# Designing a minibinder against an HTH cro/C1-type domain

A lone tryptophan sits on a short strand near the end of the target, an HTH cro/C1-type domain-containing protein. It belongs to a surface of helices, strands and loops that is the site for an 80-residue minibinder. All structures and outcomes here are computed, and none has been confirmed by experiment.

Target sequence: MSTTPGTALDNQLRRLRFEHGEMTQDALARAVGITRQTIVALEGGRYAPSLELAMRIADVFGRRVDEVFYWRNGSPPPPKI

Starting binder: GLPEEDFSEEEKREMAKDQARDNIRTMRALVKASGLSKEEKRSIEARLKARRKQPGDPGLAEDVFKTFLDVVRAMAEANQ

Computed backbone of the complex, before any changes:
């Protein structure tokens, strides 16, 4: 395994949490029914979430899943206004 | 899908296989309920098959996830 994150899938979780009332990792974890350590691992790119989990996370922020998760080597979608 | 903090490498592989299976099932249900054409649905199903890797490879779940993002984008474009 390389020293880079374990997946090419990147995310906007840190930014979205901040924009969503400065939501903590713990608060996001509680909202979607997982542990804080799982949120930390997802934000760090250690693995890709399941589709169900990804949809729950996106629903918390009122965003499409492709606005929250995207390929690291691709163009991330711009934030919607 | 839980983080690997308390799991062996073998357990992580099994979790990845379960996640990929669940992702494929979820994707097929989403596509079936979509307003996409029959040809588009067949194309997506073919992409799911073509993106498969050996079972237990964490990359399999990622490949299915990439296909999911493409489907979400296509459905959003169909609504424009």
């Amino acid at each position: 395994m390389s020293t880079t994150p374990g997946t090419a899938l990147d995310n906007q979780l840190r930014r979205l949490r901040f924009e969503h009332g400065e939501m903590t990792q713990d608060a996001l974890a509680r909202a979607v029914g997982i542990t804080r350590q799982t949120i930390v691992a997802l934000e760090g790119g250690r693995y890709a979430p399941s589709l169900e989990l990804a949809m729950r996370i996106a629903d918390v922020f009122g965003r499409r899943v492709d606005e929250v998760f995207y390929w690291r080597n691709g163009s991330p979608p711009p934030p919607k206004i | 899908g839980l983080p690997e903090e308390d799991f062996s490498e073998e357990e992580k592989r099994e979790m990845a296989k379960d996640q990929a299976r669940d992702n494929i099932r979820t994707m097929r249900a989403l596509v079936k309920a979509s307003g996409l054409s029959k040809e588009e649905k067949r194309s997506i199903e073919a992409r799911l098959k073509a993106r498969r890797k050996q079972p237990g490879d964490p990359g399999l779940a990622e490949d299915v996830f990439k296909t999911f993002l493409d489907v979400v984008r296509a459905m959003a474009e169909a609504n424009q």

The starting binder cannot be placed reliably on the target. It serves as the first running best, and each design makes substitutions in whichever binder holds that place.

## Design 1

Would you keep or drop D to G at position 6?

Result: Either way, predicted binding doesn't shift. The substitution removes a negative charge from the binder's opening loop and adds flexibility, but G6 finds no lasting contact with the target. The starting binder stays in place.

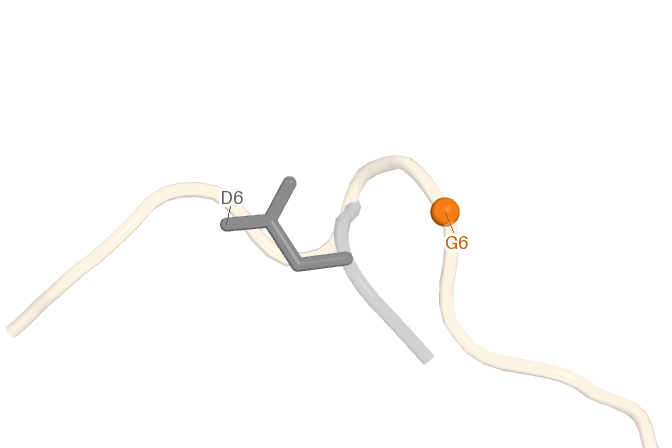
D to G at position 6, with the old binder overlaid on the new pose, the old side chain gray and the new orange, and no target residue (blue in close-ups) near enough to draw. Throughout, dashed lines are the polar contacts of just the one model drawn; a bond that most other predictions lack is treated as absent in the text.

## Design 2

Would L to P at position 2 make the binder hold the target any differently?

Result: No, the prediction is essentially unchanged. Proline restricts the backbone of the same loop, but P2 does not settle against the target. The substitution is not carried forward.

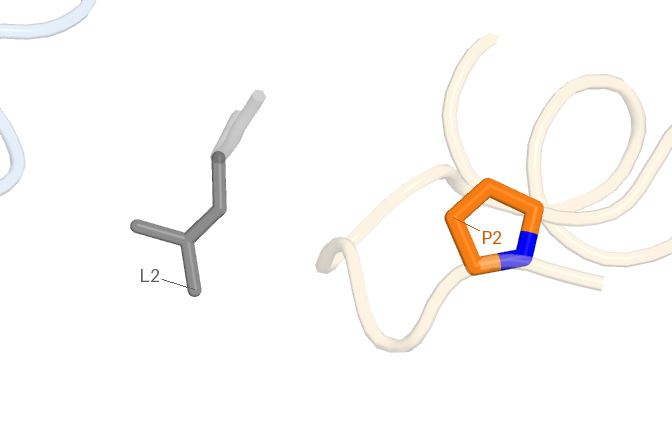
L to P at position 2, with the old binder overlaid on the new pose and no target residue in range.

## Design 3

Rank L to V at position 30 against the running best: which binds more strongly?

Result: The variant is predicted to be stronger. A credible pose emerges, with V30 in the binder's first helix resting against target M55. Valine is hydrophobic like leucine but shorter, so it may let the helix sit closer to the methionine. This design becomes the running best.

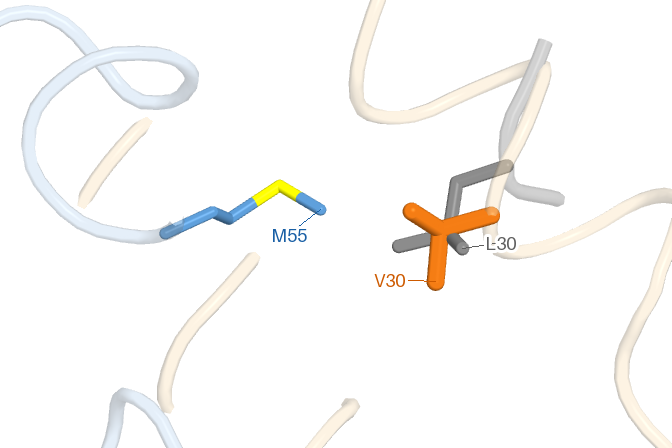
L to V at position 30, beside target M55.

## Design 4

Does G to D at position 1 make the binder bind better?

Result: No, predicted binding stays about the same. Binder G1 has no persistent contact, whereas D1 lies against target Q37. A touch from a mobile chain end probably adds little, and the glycine stays.

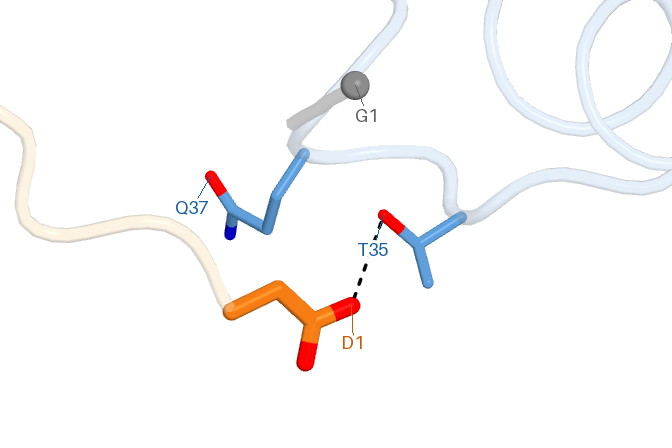
G to D at position 1, with target T35 and Q37 and the old binder overlaid on the new pose.

## Design 5

How should L to F at position 69 be ranked against the running best?

Result: Far below it in predicted binding. Binder L69, in the third helix, nestles against target V65, D66 and Y70. With phenylalanine there, the binder has no reliable placement. Both side chains are hydrophobic, so the likely problem is shape: a broad, rigid ring may not fit where leucine does. L69 stays.

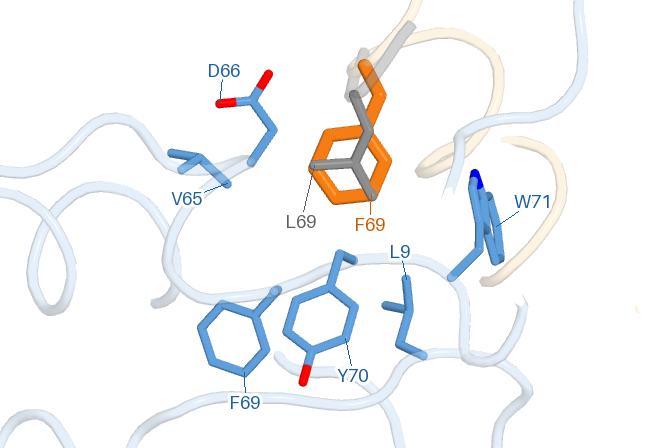
L to F at position 69, among target L9, V65, D66, F69, Y70 and W71.

## Design 6

Is R to N at position 73 beneficial, detrimental or neutral?

Result: Strongly detrimental, according to the prediction. Binder R73, one helical turn beyond L69, lies against target D66 and forms a salt bridge with it. Asparagine is shorter and uncharged, so it cannot make that bridge, which plausibly explains why the pose becomes uncertain. R73 stays.

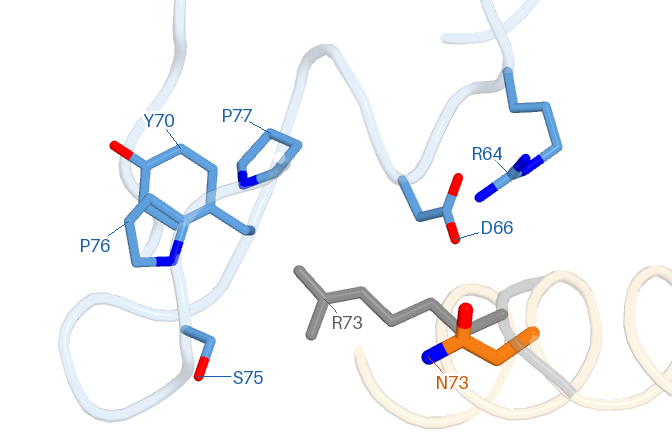
R to N at position 73, with target R64, D66, Y70, S75, P76 and P77.

## Design 7

Would you keep or drop F to I at position 68?

Result: Drop it, as predicted binding suffers badly. Binder F68, also in the third helix, covers a hydrophobic patch of target L51, M55 and V65. The isoleucine variant has no dependable pose. The smaller side chain probably cannot span the patch as the ring does.

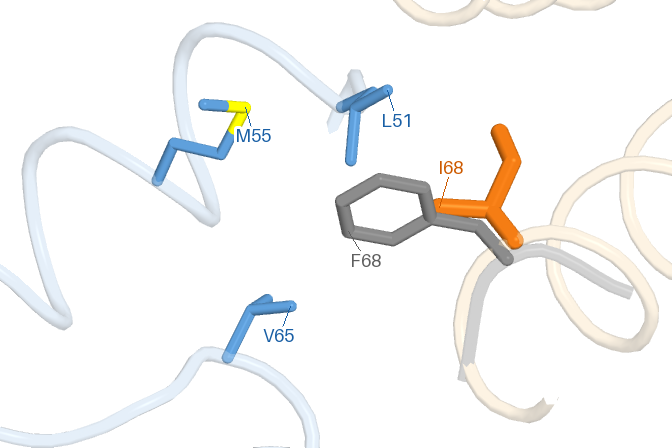
F to I at position 68, facing target L51, M55 and V65.

## Design 8

Would R to Y at position 51 change how the binder holds the target?

Result: Yes, it is predicted to bind more strongly. Neither side chain at this position in the binder's second helix makes a lasting target contact, but the pose shifts. Binder V72 gains contact with target V65, while binder V30 leaves target M55. Hydrogen bonds from binder Q19 to the backbone of target P49, and from binder E62 to target T7, also disappear.

These contacts do not clearly explain the gain. Tyrosine may act indirectly, through the packing of the binder's own helices. This design becomes the running best.

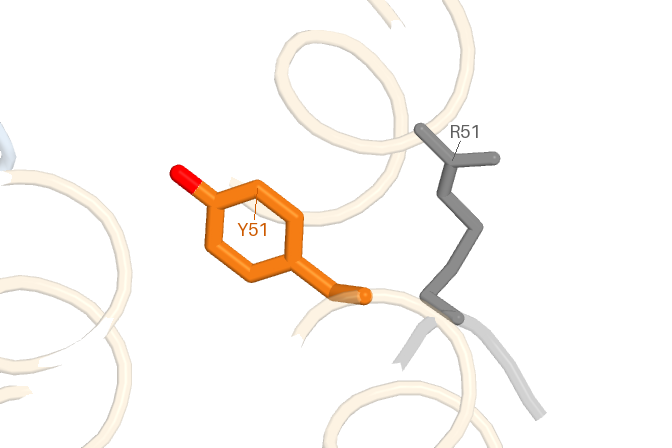
R to Y at position 51, with the old binder overlaid on the new pose and no target residue in range.

## Design 9

Which binds more strongly, the variant with F to N at position 65 or the running best?

Result: The running best, by a wide predicted margin. Binder F65, in the third helix, sits among target L9, P49, L51, A54 and F69, all nonpolar. With asparagine, the binder can no longer be placed with confidence. A small polar amide would leave much of this pocket empty and find few hydrogen-bond partners there. F65 stays.

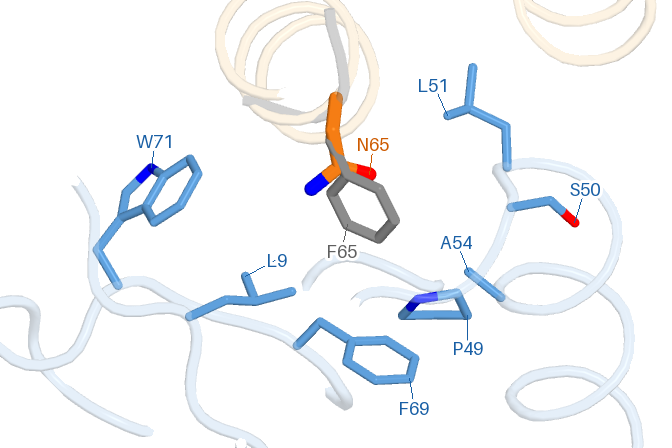
F to N at position 65, with the variant overlaid on the earlier pose near target L9, P49, S50, L51, A54, F69 and W71.

## Design 10

Does A to V at position 76 improve binding?

Result: No, the variant is predicted to bind worse. Both side chains, late in the binder's third helix, touch target R64. With valine, however, binder L69 loses contact with target F69, and binder V72 with target D66. The extra bulk may lever the helix slightly off the surface. A76 stays.

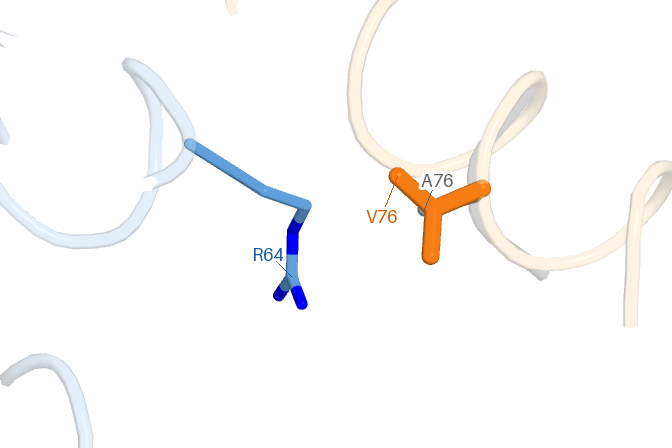
A to V at position 76, beside target R64.

## Design 11

Where does G to N at position 56 rank against the running best?

Result: Level with it in predicted binding. This binder loop position has no stable target contact with either residue. Elsewhere, binder R73 comes near the similarly charged target R64, and binder V72 loses target D66, both at little apparent cost. The substitution is not carried forward.

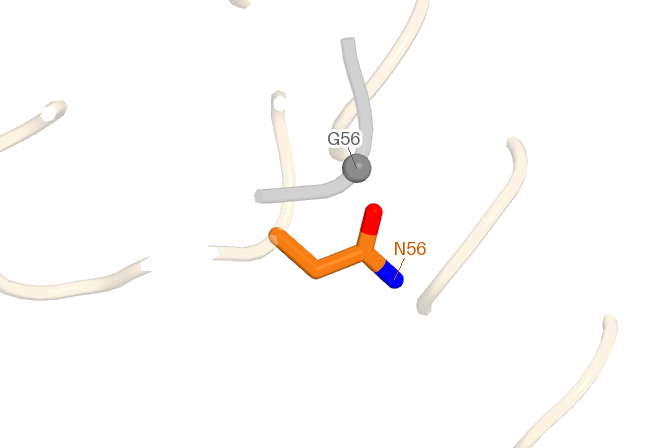
G to N at position 56, with no target residue close enough to draw.

## Design 12

Choose a label for T to I at position 26: beneficial, detrimental or neutral?

Result: Beneficial, as modelled. Binder T26, in the first helix, touches only target L51, whereas I26 also reaches target E52 and M55. Replacing a hydroxyl with more hydrocarbon probably suits this largely hydrophobic spot.

The pose shifts too. Binder D70 now rests against target W71 and hydrogen bonds to it, while binder D22 approaches target E52, another negative charge. This design becomes the running best.

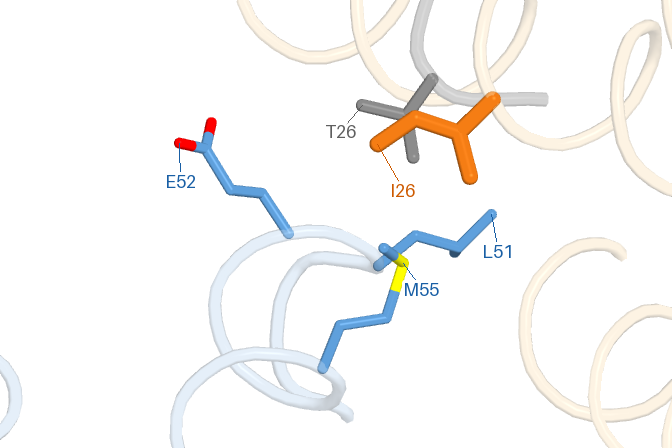
T to I at position 26, against target L51, E52 and M55.

## Design 13

Would you keep or drop a variant combining G to N at position 1, I to M at position 26, K to R at position 66 and R to D at position 73?

Result: Drop it, because predicted binding falls steeply. No trustworthy pose remains. In the running best, binder G1 is free of the target, I26 touches target L51, E52 and M55, and K66 leans on target W71. Binder R73 lies against target D66 and P76 and forms its salt bridge with D66, despite the nearby positive charge of target R64.

Aspartate at position 73 would turn the attraction to D66 into repulsion. That makes it a likely cause, in line with design 6, but the four substitutions cannot be judged separately here.

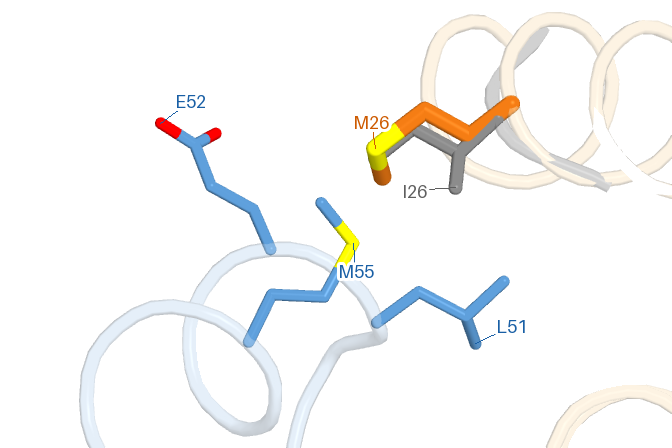
I to M at position 26, with the variant overlaid on the earlier pose near target L51, E52 and M55.

## Design 14

Would E to L at position 4, I to T at position 26, Q to N at position 54 and A to E at position 74 together alter binding?

Result: Yes, the variant is predicted to bind more weakly. Binder positions 4 and 54, in loops, and 74, in the third helix, stay clear of the target before and after. T26 keeps target L51 but gives up E52 and M55. Binder F65 also loses target F69, and binder D70 loses its hydrogen bond to target W71.

Undoing the gain of design 12 is the simplest explanation, though the other substitutions may contribute. None is carried forward.

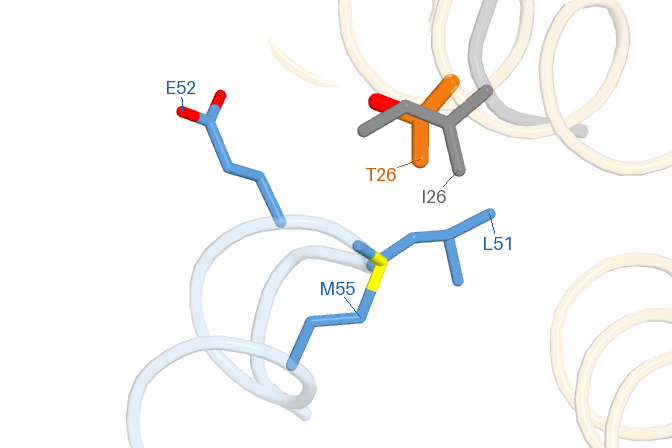
I to T at position 26, with target L51, E52 and M55.

## Design 15

Rank F to L at position 68 against the running best: which is stronger?

Result: The running best is predicted to bind far more strongly. Leucine replaces the binder ring that covers target L51, M55 and V65, and the pose becomes unreliable. Isoleucine fares similarly in design 7, so hydrophobicity alone seems insufficient. The size and flat face of phenylalanine probably matter, and F68 stays.

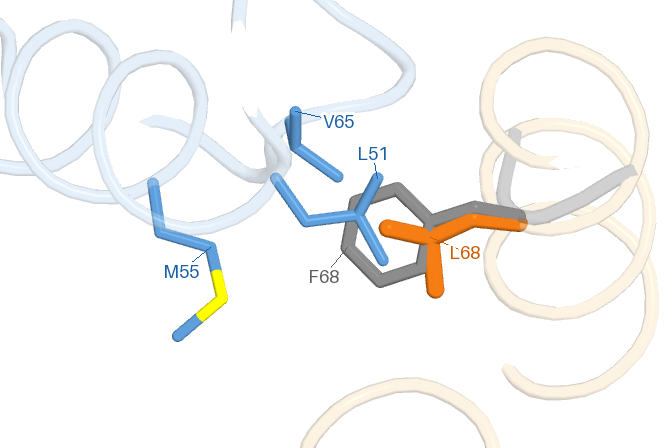
F to L at position 68, with the variant overlaid on the earlier pose near target L51, M55 and V65.

## Design 16

Do L to P at position 2, P to L at position 3, E to V at position 40 and I to V at position 44 together improve binding?

Result: Yes, predicted binding goes up. The two residues in the binder's opening loop previously have no lasting target contact. Now P2 grazes target Q37, T38 and A41, and L3 brushes target T38. Binder positions 40 and 44, in the second helix, remain out of contact, while binder F65 loses target L51.

Such faint new contacts do not clearly explain the gain, and no single substitution can take the credit. P2 alone makes no difference in design 2, though that test uses the starting binder. All four are carried forward.

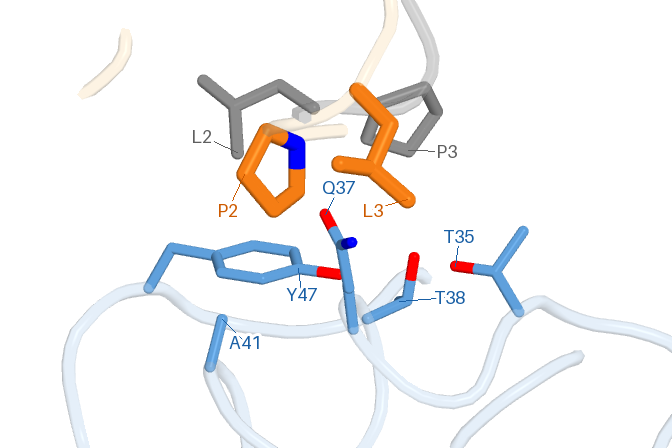
L to P at position 2 and P to L at position 3, near target T35, Q37, T38, A41 and Y47.

## The final design

Design 16 is the best overall. It carries P2, L3, I26, V30, V40, V44 and Y51, has a confidently modelled interface, and is predicted to bind far better than the starting binder.

Final binder: GPLEEDFSEEEKREMAKDQARDNIRIMRAVVKASGLSKEVKRSVEARLKAYRKQPGDPGLAEDVFKTFLDVVRAMAEANQ

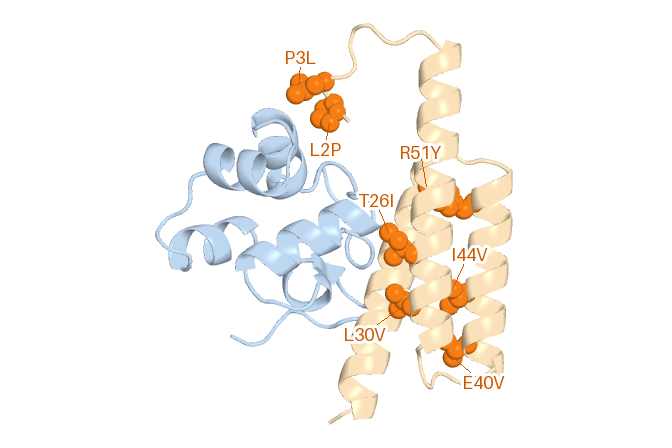
The whole final complex, with the target pale blue, the binder pale orange and the side chains that differ from the start as orange spheres.

## What this target wants

The predictions favor a hydrophobic core supplied by the binder's third helix. Position 65 suits a large nonpolar side chain, with phenylalanine finally sitting among target L9, A48, P49, A54 and F69. Position 68 favors an aromatic ring over target L51, M55 and V65. Position 69 prefers leucine against target V65, F69 and Y70, with binder V72 alongside on target V65 and D66.

At the edges of this core, the predictions favor a long, positive side chain at binder position 73 near target D66, although the final model shows contact without the earlier salt bridge. Position 76 does better with small alanine beside target R64. Binder K66 and D70 flank target W71, with D70 hydrogen bonding to it and K66 to the backbone of target T7, but neither is tested alone.

In the binder's first helix, position 26 favors isoleucine, which ends up against target L51 and E52. Binder Q19 touches target S50, and binder N23 hydrogen bonds to the backbone of target L51, both untested. V30 and Y51 each improve the prediction despite having no steady contact in the final model, so residues outside the interface also deserve attention.

The predictions argue against a small polar residue at binder position 65, isoleucine or leucine in place of the ring at 68, extra bulk at 69 or 76, threonine at 26, and loss of the arginine at 73.